# A minibinder against an archaeal tRNA methyltransferase

The surface we will be looking at is a helix near the end of the target chain, with exposed aromatic side chains and a loop on either side. It belongs to tRNA (pseudouridine(54)-N(1))-methyltransferase from a Candidatus Lokiarchaeota archaeon, and our sequence may cover just one domain.

Here is the target: MIVVDFLILLKSIINYTKKDIDRGETPQKIYTLCSIIRETFCLSYSIRKTNNLYLYFFDDHCAIKLIGSELRFLGSDERSQALLLNKAIDKFRERKPDRWMHSTPGIFVNYFKSYEFMLKDIFESQQASLIFIEYSNNTNKRPKNSSLKTILIESDYPNLFFLVPIFNITEENPGFIGELNSIIHPLTFLAFPNLHKPQDKILYINFYLDSLELN

And here is the 73-residue starting binder: GDDDDDEDDDEDFRRTMQEIMDLWLESTEEAIKKARRLLKRLEKQGPKAAKLVRYVKEVLEVVEEQEEEEEKQ

The two are predicted to dock like this:
């Protein structure tokens, strides 16, 4: 069984309230996060229990993890997801975490000085093939751009871990790939030329893997 | 049995879905056309293909929504 994890790389926390949600005024970036949560976990009548989702907010040093096997109250609707996410953000803000702190079932928050510390924490107990998903269609000239088919054939580990930037991190930090590559070897790259939204890339990955098991 | 049409149908499905997934990354219009043709073939197979019909319908809905968003831009 292939385990699929996603780490979403975000710039900063966006403030919103339950009243914003009720008025249909949810910020676009929160709507995007809700869509990411939905496409990571939601099936018609169940949850993808083998998937996990990690969020890292660079400016806030905030980490949130959603563990598919432990999620109990996740609905497929934006309101439910925005409320659960907001509770996790509130938990992070109440007191600077010194460990993974429970928010609601399956959702935890932590503080990490950098994304590298978060990756070290996650991989202390597991091994995975790490795949960086390109942010933009303005393709980089990387010699190792792969396909999902190739990744599945060449992977040494049953766990696939996708890094999904939702802001142009390589433009803001041109050295980011070099930093990441110095921590993780080898680093695999995956591009989606006609998919621009991160939730669509996640959905594509999940649909691709589903198609392999439909027999 | 000797020749099993289900085995041929399964291989045809996987091959066709791979082509649809590849097209999705290049042309939503062509992916939609191919997915619609696959859906019609699966629907002719009756209840035994119901799971595959649901899956293809879900893929098709997503790709159609993506194409509509692209047209608004």
């Amino acid at each position: 069984m292939i385990v699929v994890d996603f780490l979403i790389l975000l710039k900063s926390i966006i403030n919103y309230t339950k009243k914003d949600i009720d008025r249909g005024e949810t910020p676009q970036k929160i709507y995007t996060l809700c869509s990411i949560i939905r496409e990571t976990f939601c099936l018609s009548y169940s949850i993808r229990k083998t998937n996990n989702l990690y969020l890292y907010f660079f400016d806030d040093h905030c980490a949130i993890k959603l563990i598919g096997s432990e999620l109990r109250f996740l609905g497929s609707d934006e309101r439910s997801q925005a409320l659960l996410l907001n509770k996790a953000i509130d938990k992070f803000r109440e007191r600077k975490p010194d460990r993974w702190m429970h928010s609601t079932p399956g959702i935890f928050v932590n503080y990490f000085k950098s994304y590298e510390f978060m990756l070290k924490d996650i991989f202390e107990s597991q091994q995975a093939s790490l795949i960086f998903i390109e942010y933009s269609n303005n393709t980089n000239k990387r010699p190792k751009n792969s396909s999902l088919k190739t990744i599945l054939i060449e992977s040494d580990y049953p766990n696939l871990f996708f890094l999904v930037p939702i802001f142009n991190i390589t433009e803001e930090n041109p050295g980011f790939i070099g930093e990441l590559n110095s921590i993780i070897h080898p680093l695999t790259f995956l591009a989606f030329p006609n998919l621009h939204k991160p939730q669509d890339k996640i959905l594509y990955i999940n649909f691709y893997l589903d198609s392999l098991e439909l027999n | 049995g000797d020749d099993d049409d289900d085995e041929d149908d399964d291989e045809d499905f996987r091959r066709t879905m791979q082509e649809i997934m590849d097209l999705w990354l290049e042309s939503t219009e062509e992916a939609i056309k191919k997915a619609r043709r696959l859906l019609k073939r699966l629907e002719k197979q009756g209840p035994k293909a119901a799971k595959l019909v649901r899956y293809v319908k879900e893929v098709l809905e997503v790709v159609e929504e993506q194409e509509e968003e692209e047209e608004k831009q």

Every structure and binding effect you will hear about was computed, and none was measured.

At the start, the binder's first and third helices lay against the target's Y204, F207 and Y208, reaching the loop around N194 at one end and the tail, L214 and N215, at the other. A script made swaps in the binder, and each round was compared with the current lead, the best design up to then.

## The aromatic face and its edges

Round one was M21F+S27D, and from what the model says, it likely enhanced binding greatly. In the first helix, the binder's M21 had rested on the target's Y204, F207 and Y208, its backbone hydrogen-bonded to Y204. Phenylalanine kept all of that, plausibly meeting those rings with a broader, stiffer surface. Loop position 27 only grazed the target's N194 either way, so I suspect F21 mattered more, though the swaps came together. This became the current lead.

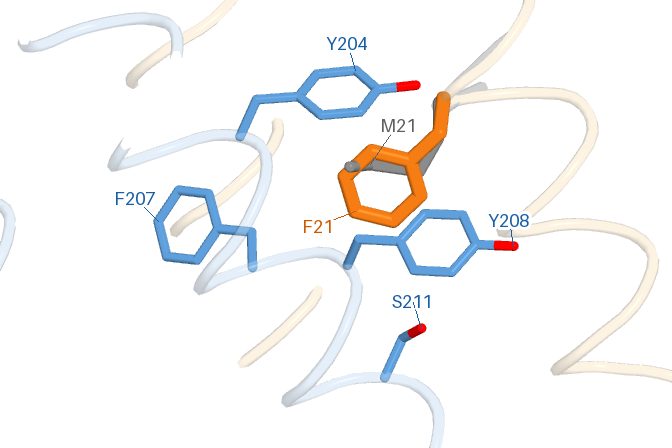
M21F beside the target's Y204, F207 and Y208, with the old side chain gray, the new one orange and target residues blue. The close-ups each come from a single predicted structure, whose polar contacts are dashed; a bond that most other predictions lack is treated as absent in the text.

Round two gave the Y55W+E58D mutant, which should bind less avidly than the current lead. In the third helix, tryptophan traded Y55's hydrogen bond to the backbone of the target's F207 for one to D210. The shorter D58 lost the bond to the target's S44. Either the extra bulk or the shorter reach could have been responsible.

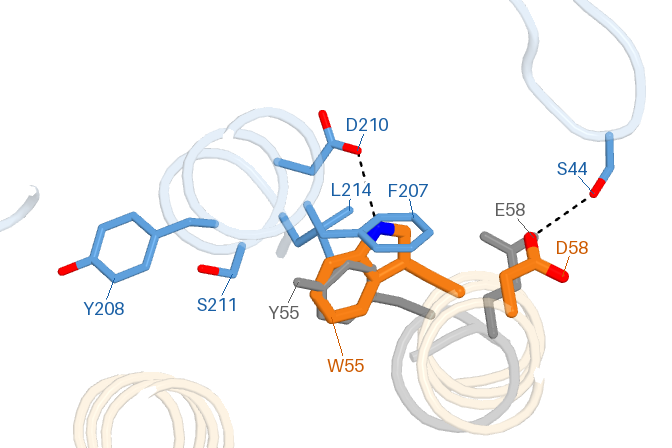
Y55W+E58D with the target's S44, F207, D210 and L214.

Upon F21I+K51I in round three, the complex was predicted to form far less readily. I21 still touched the target's aromatics but lost the backbone bond to Y204, and position 51 moved from the target's L214 to Y45. The whole binder shifted, with its F13 and L52 also leaving L214. A branched isoleucine may have been a poor substitute for a flat ring.

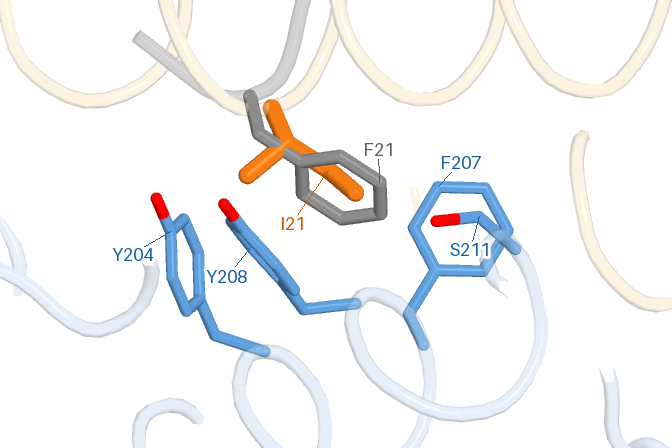
F21I against the target's Y204, F207 and Y208.

Round four was F21Y+Q66F, which by the model's account likely diminished binding sharply. Y21 kept the old contacts and added a hydrogen bond to the backbone of the target's F207. Where Q66 had brushed the target's L195, F66 settled on it and N194. Meanwhile the binder's W24 and Y55 came off F207, so the gains may have come at the center's expense.

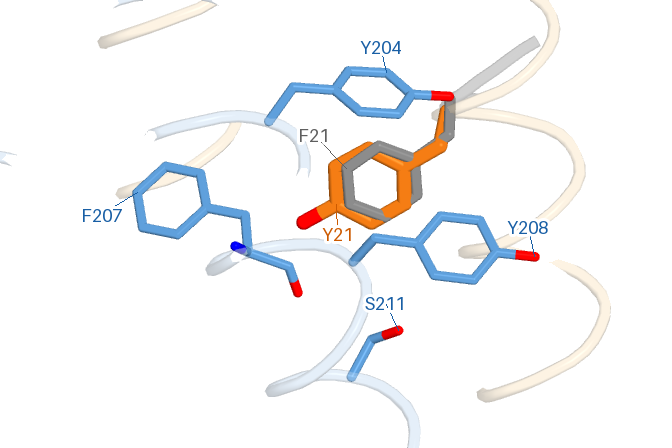
F21Y with the target's Y204, F207 and Y208.

The E30G+L52Y mutant of round five should bind about as well as the current lead, which stayed in place. Position 30, in the second helix, had no lasting target contact before or after. Tyrosine at 52 leaned on the target's L214 as leucine had, suggesting room for different side chains at this edge.

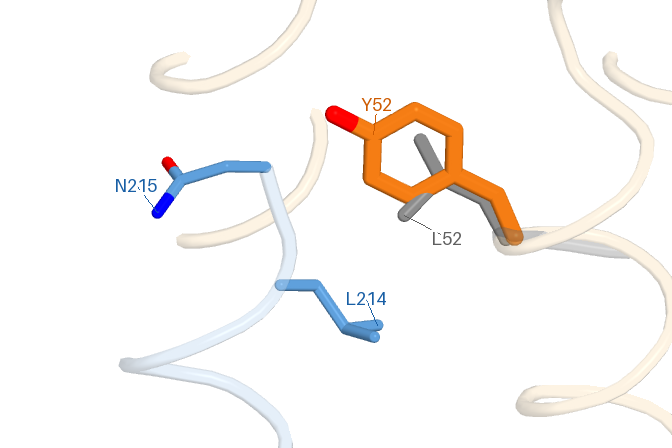
L52Y near the target's L214 and N215.

Upon F21R+V59F in round six, the complex was expected to form much less readily. The model could not place this binder reliably, so there were no new contacts to read. I would guess that a charge among the target's rings, a bulky group where V59 had met the target's F207, or both, spoiled the fit.

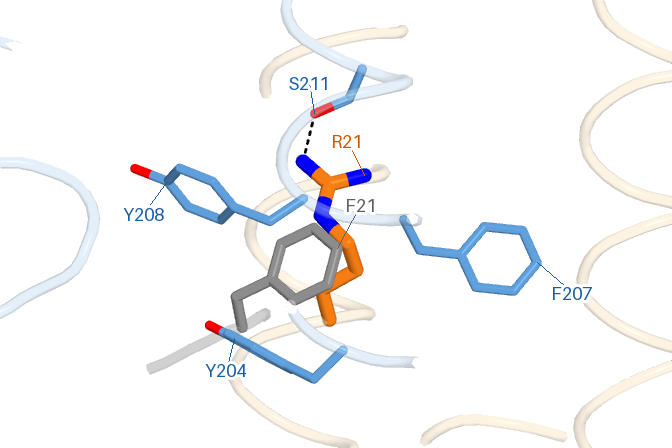
F21R with the target's Y204, F207 and Y208.

Round seven, F21N+D27S, likely weakened binding greatly, according to the model. Again no trustworthy placement emerged. Since D27S merely restored the starting serine, suspicion fell on N21, a small polar residue where a ring had covered the target's aromatics.

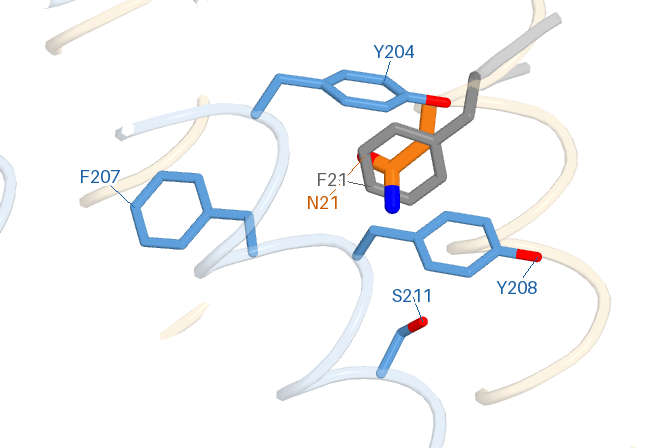
F21N alongside the target's Y204, F207 and Y208.

Round eight's F21L+E58L mutant should bind far less avidly than the current lead. L21 kept phenylalanine's partners, while L58 exchanged a hydrogen bond to the target's S44 for contact with F207. The binder's W24 left F207 and its F13 left L214. Perhaps leucine filled the center less fully, though the swap at 58 could share the blame.

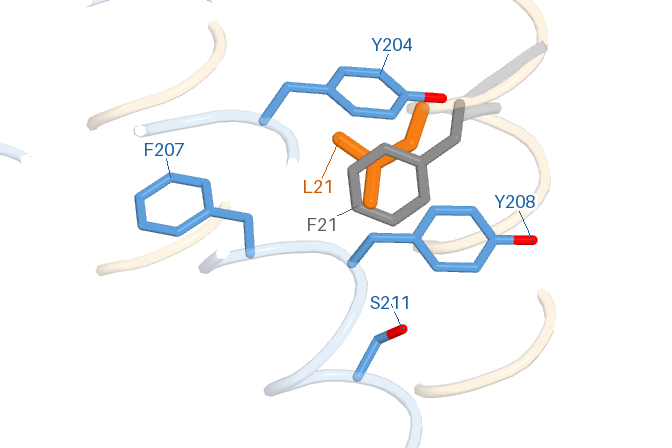
F21L facing the target's Y204, F207 and Y208.

## The loop, the tail and the helix between them

Upon E26D+Q66M in round nine, the complex was predicted to form about as readily, and the current lead stood. At the end of the first helix, position 26 lost its backbone hydrogen bond to the target's N194. Methionine at 66 lay against the target's L195 and D200, where glutamine had hardly engaged. These changes were either minor or canceled out.

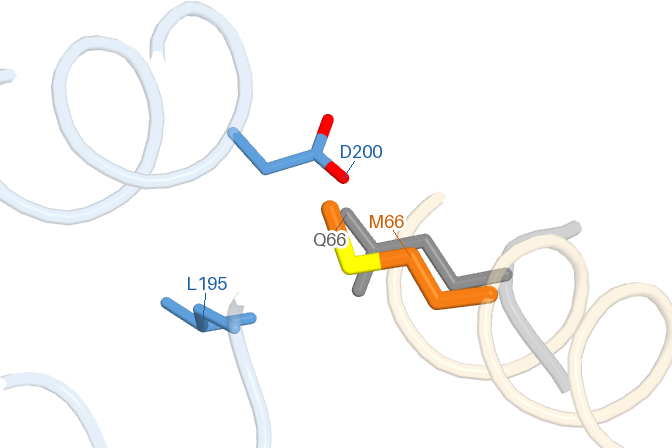
Q66M beside the target's L195 and D200.

Round ten was D10L+Y55F, and the model says it likely enhanced binding. Early in the first helix, D10 had no persistent contact in the current lead, whereas L10 rested on the target's N215. The binder's R14 also gained a bond to the backbone of the target's L214. F55 gave up tyrosine's hydrogen bond but covered the target's F207, D210, S211 and L214. Notice that both swaps removed polar groups, which can be costly to bury, although I cannot divide the credit. This became the current lead.

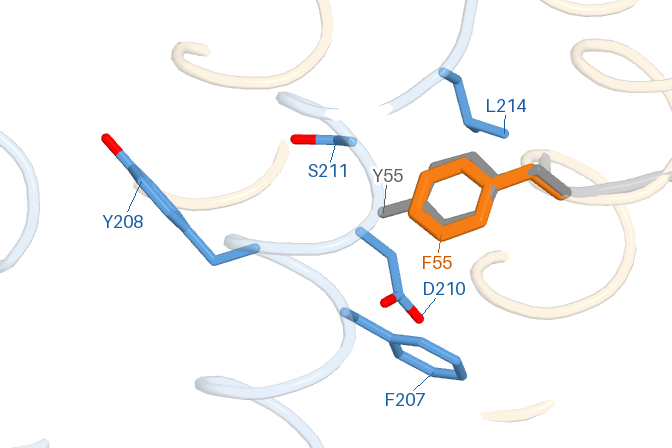
Y55F among the target's F207, D210, S211 and L214.

In round eleven, the D12E+Q66M mutant should bind much as the current lead did, and it was not kept. Position 12 stayed clear of the target, and M66 again met the target's L195 and D200. With the same result beside two different partner swaps, that extra contact seemed to be worth little.

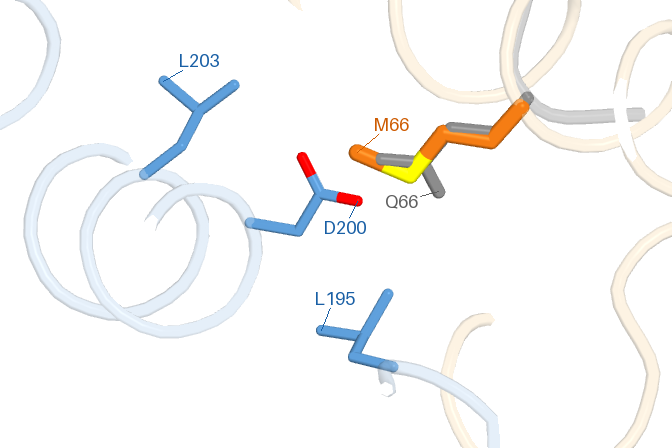
Q66M near the target's L195, D200 and L203.

Upon V62W+Q66Y in round twelve, the complex was computed to form less readily. In the third helix, V62 had touched the target's L203 and F207. Tryptophan added Y204 and a hydrogen bond to D200, while Y66 bonded to the backbone of the target's N194. Yet the binder's W24 lost F207, as in round four, so large rings at this end may have crowded it.

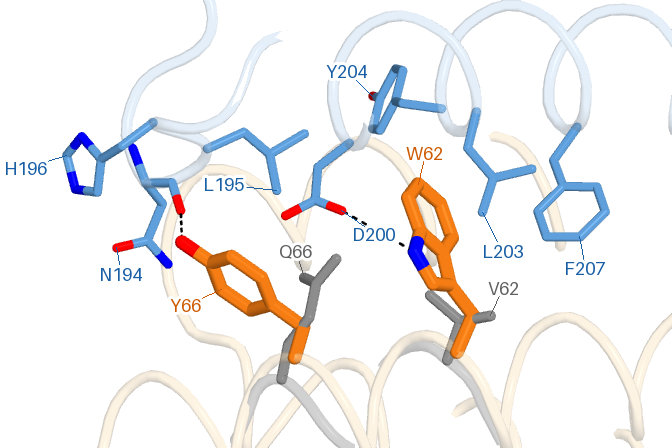
V62W+Q66Y with the target's N194, D200, L203, Y204 and F207.

Round thirteen brought F13L+F55S, which in the model likely diminished binding a great deal. L13 no longer reached the target's L214, and little S55 kept only F207. The binder's L10 and R14 lost their holds on the tail too. Removing both rings apparently left that end poorly supported.

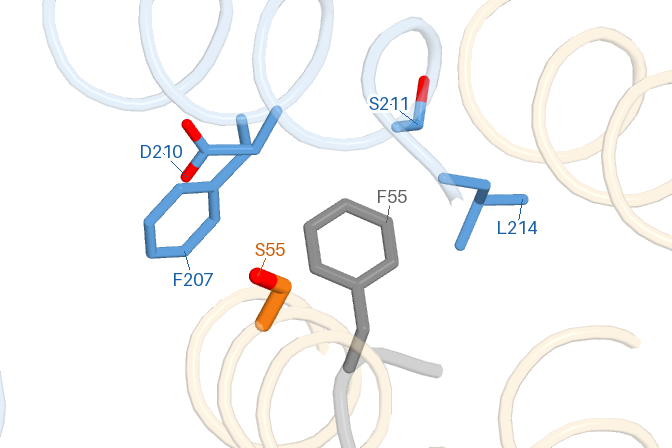
F55S with the target's F207, D210, S211 and L214.

The L10F+F21L mutant in round fourteen should bind less avidly than the current lead. Both new residues kept their predecessors' partners, but the binder's R14 lost its bonds to the backbone of the target's L212 and L214. As in round eight, L21 came with the binder's L25 leaving the target's P193, hinting at a subtly altered seat.

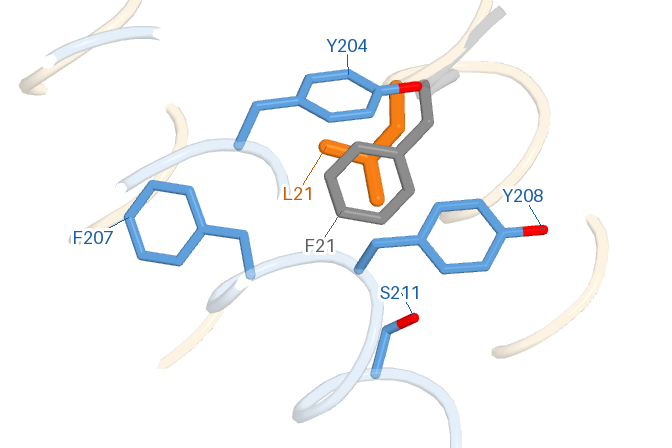
F21L set against the target's Y204, F207 and Y208.

Upon L10H+Q66A in round fifteen, the complex was predicted to form less readily. H10 still touched the target's N215, but the binder's R14 lost its bond to L214. Alanine removed the faint contacts of position 66. Since those had been so light, I lean toward the more polar histidine as the cause, without a clean test.

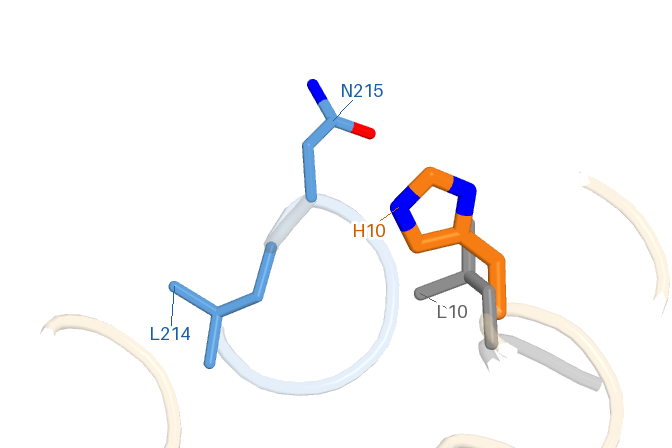
L10H beside the target's L214 and N215.

Round sixteen was F21Y+L52K, which from what the model says likely had little effect on binding, leaving the current lead unchanged. Y21 kept the aromatic contacts and added hydrogen bonds to the target's S211 and the backbone of F207. K52 stayed on the target's L214 and bonded to the backbone of N215. So tyrosine could be tolerated at 21, which pointed toward Q66F in round four, although the surrounding sequence differed.

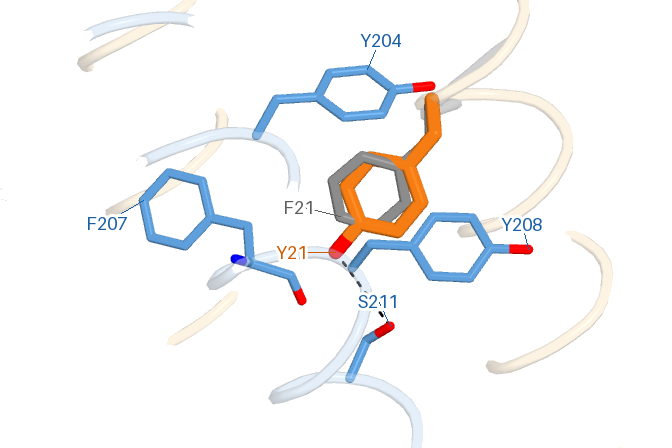
F21Y among the target's Y204, F207, Y208 and S211.

Round seventeen's F55I+E58R mutant should bind less avidly than the current lead. R58 turned a glancing contact into packing on the target's F207 and made a salt bridge with E39. But I55 kept only D210 of the ring's partners, and the binder's L10 and F13 came off the tail. The salt bridge apparently could not make up for that.

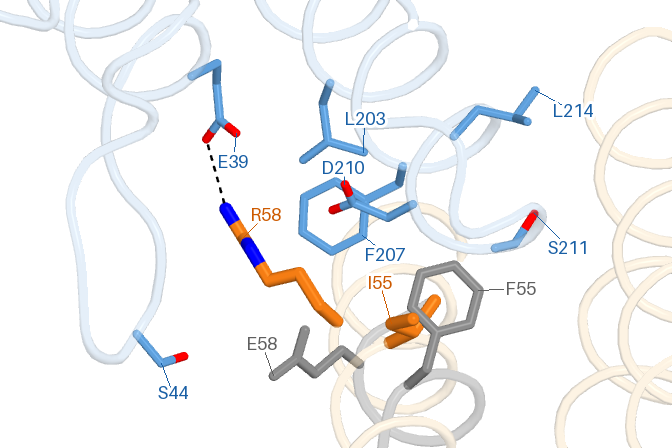
F55I+E58R with the target's E39, F207, D210 and L214.

## The whole interface

The best design overall came from round ten and carried D10L+M21F+S27D+Y55F. It was predicted to bind far better than the starting design, with a confidently modelled interface.

Here is its sequence: GDDDDDEDDLEDFRRTMQEIFDLWLEDTEEAIKKARRLLKRLEKQGPKAAKLVRFVKEVLEVVEEQEEEEEKQ

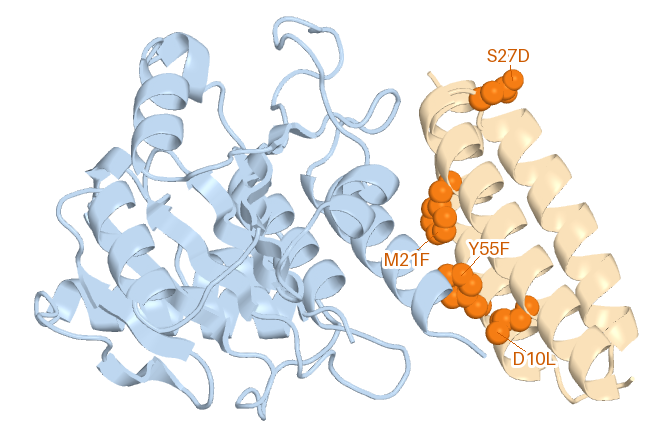
The whole final complex, with the target pale blue, the binder pale orange and side chains that differ from the start as orange spheres.

So what does this target want? The predictions favored an aromatic ring at binder position 21, against the target's Y204, F207 and Y208. Phenylalanine served, and tyrosine matched it in one setting, while designs with leucine, isoleucine, asparagine or arginine all fell behind. They also favored phenylalanine at 55, spanning the target's F207 to L214, over designs with serine or isoleucine there. A design with tryptophan had trailed even the original tyrosine.

Around those rings, the binder's W24 and L25 covered the target's L195 and Y204, and the compact V59 and V62 met F207. At the tail, the favored arrangement had the binder's L10 on N215, F13 on L214 and R14 bonded to the target's backbone. Position 52 accepted varied side chains, and 12 and 30 stayed outside the interface.

Because the swaps came in pairs, these preferences remain inferences. The predictions argued against bulky rings at 62 and 66, and against trading nonpolar packing on the target's F207 and L214 for extra hydrogen bonds or a salt bridge.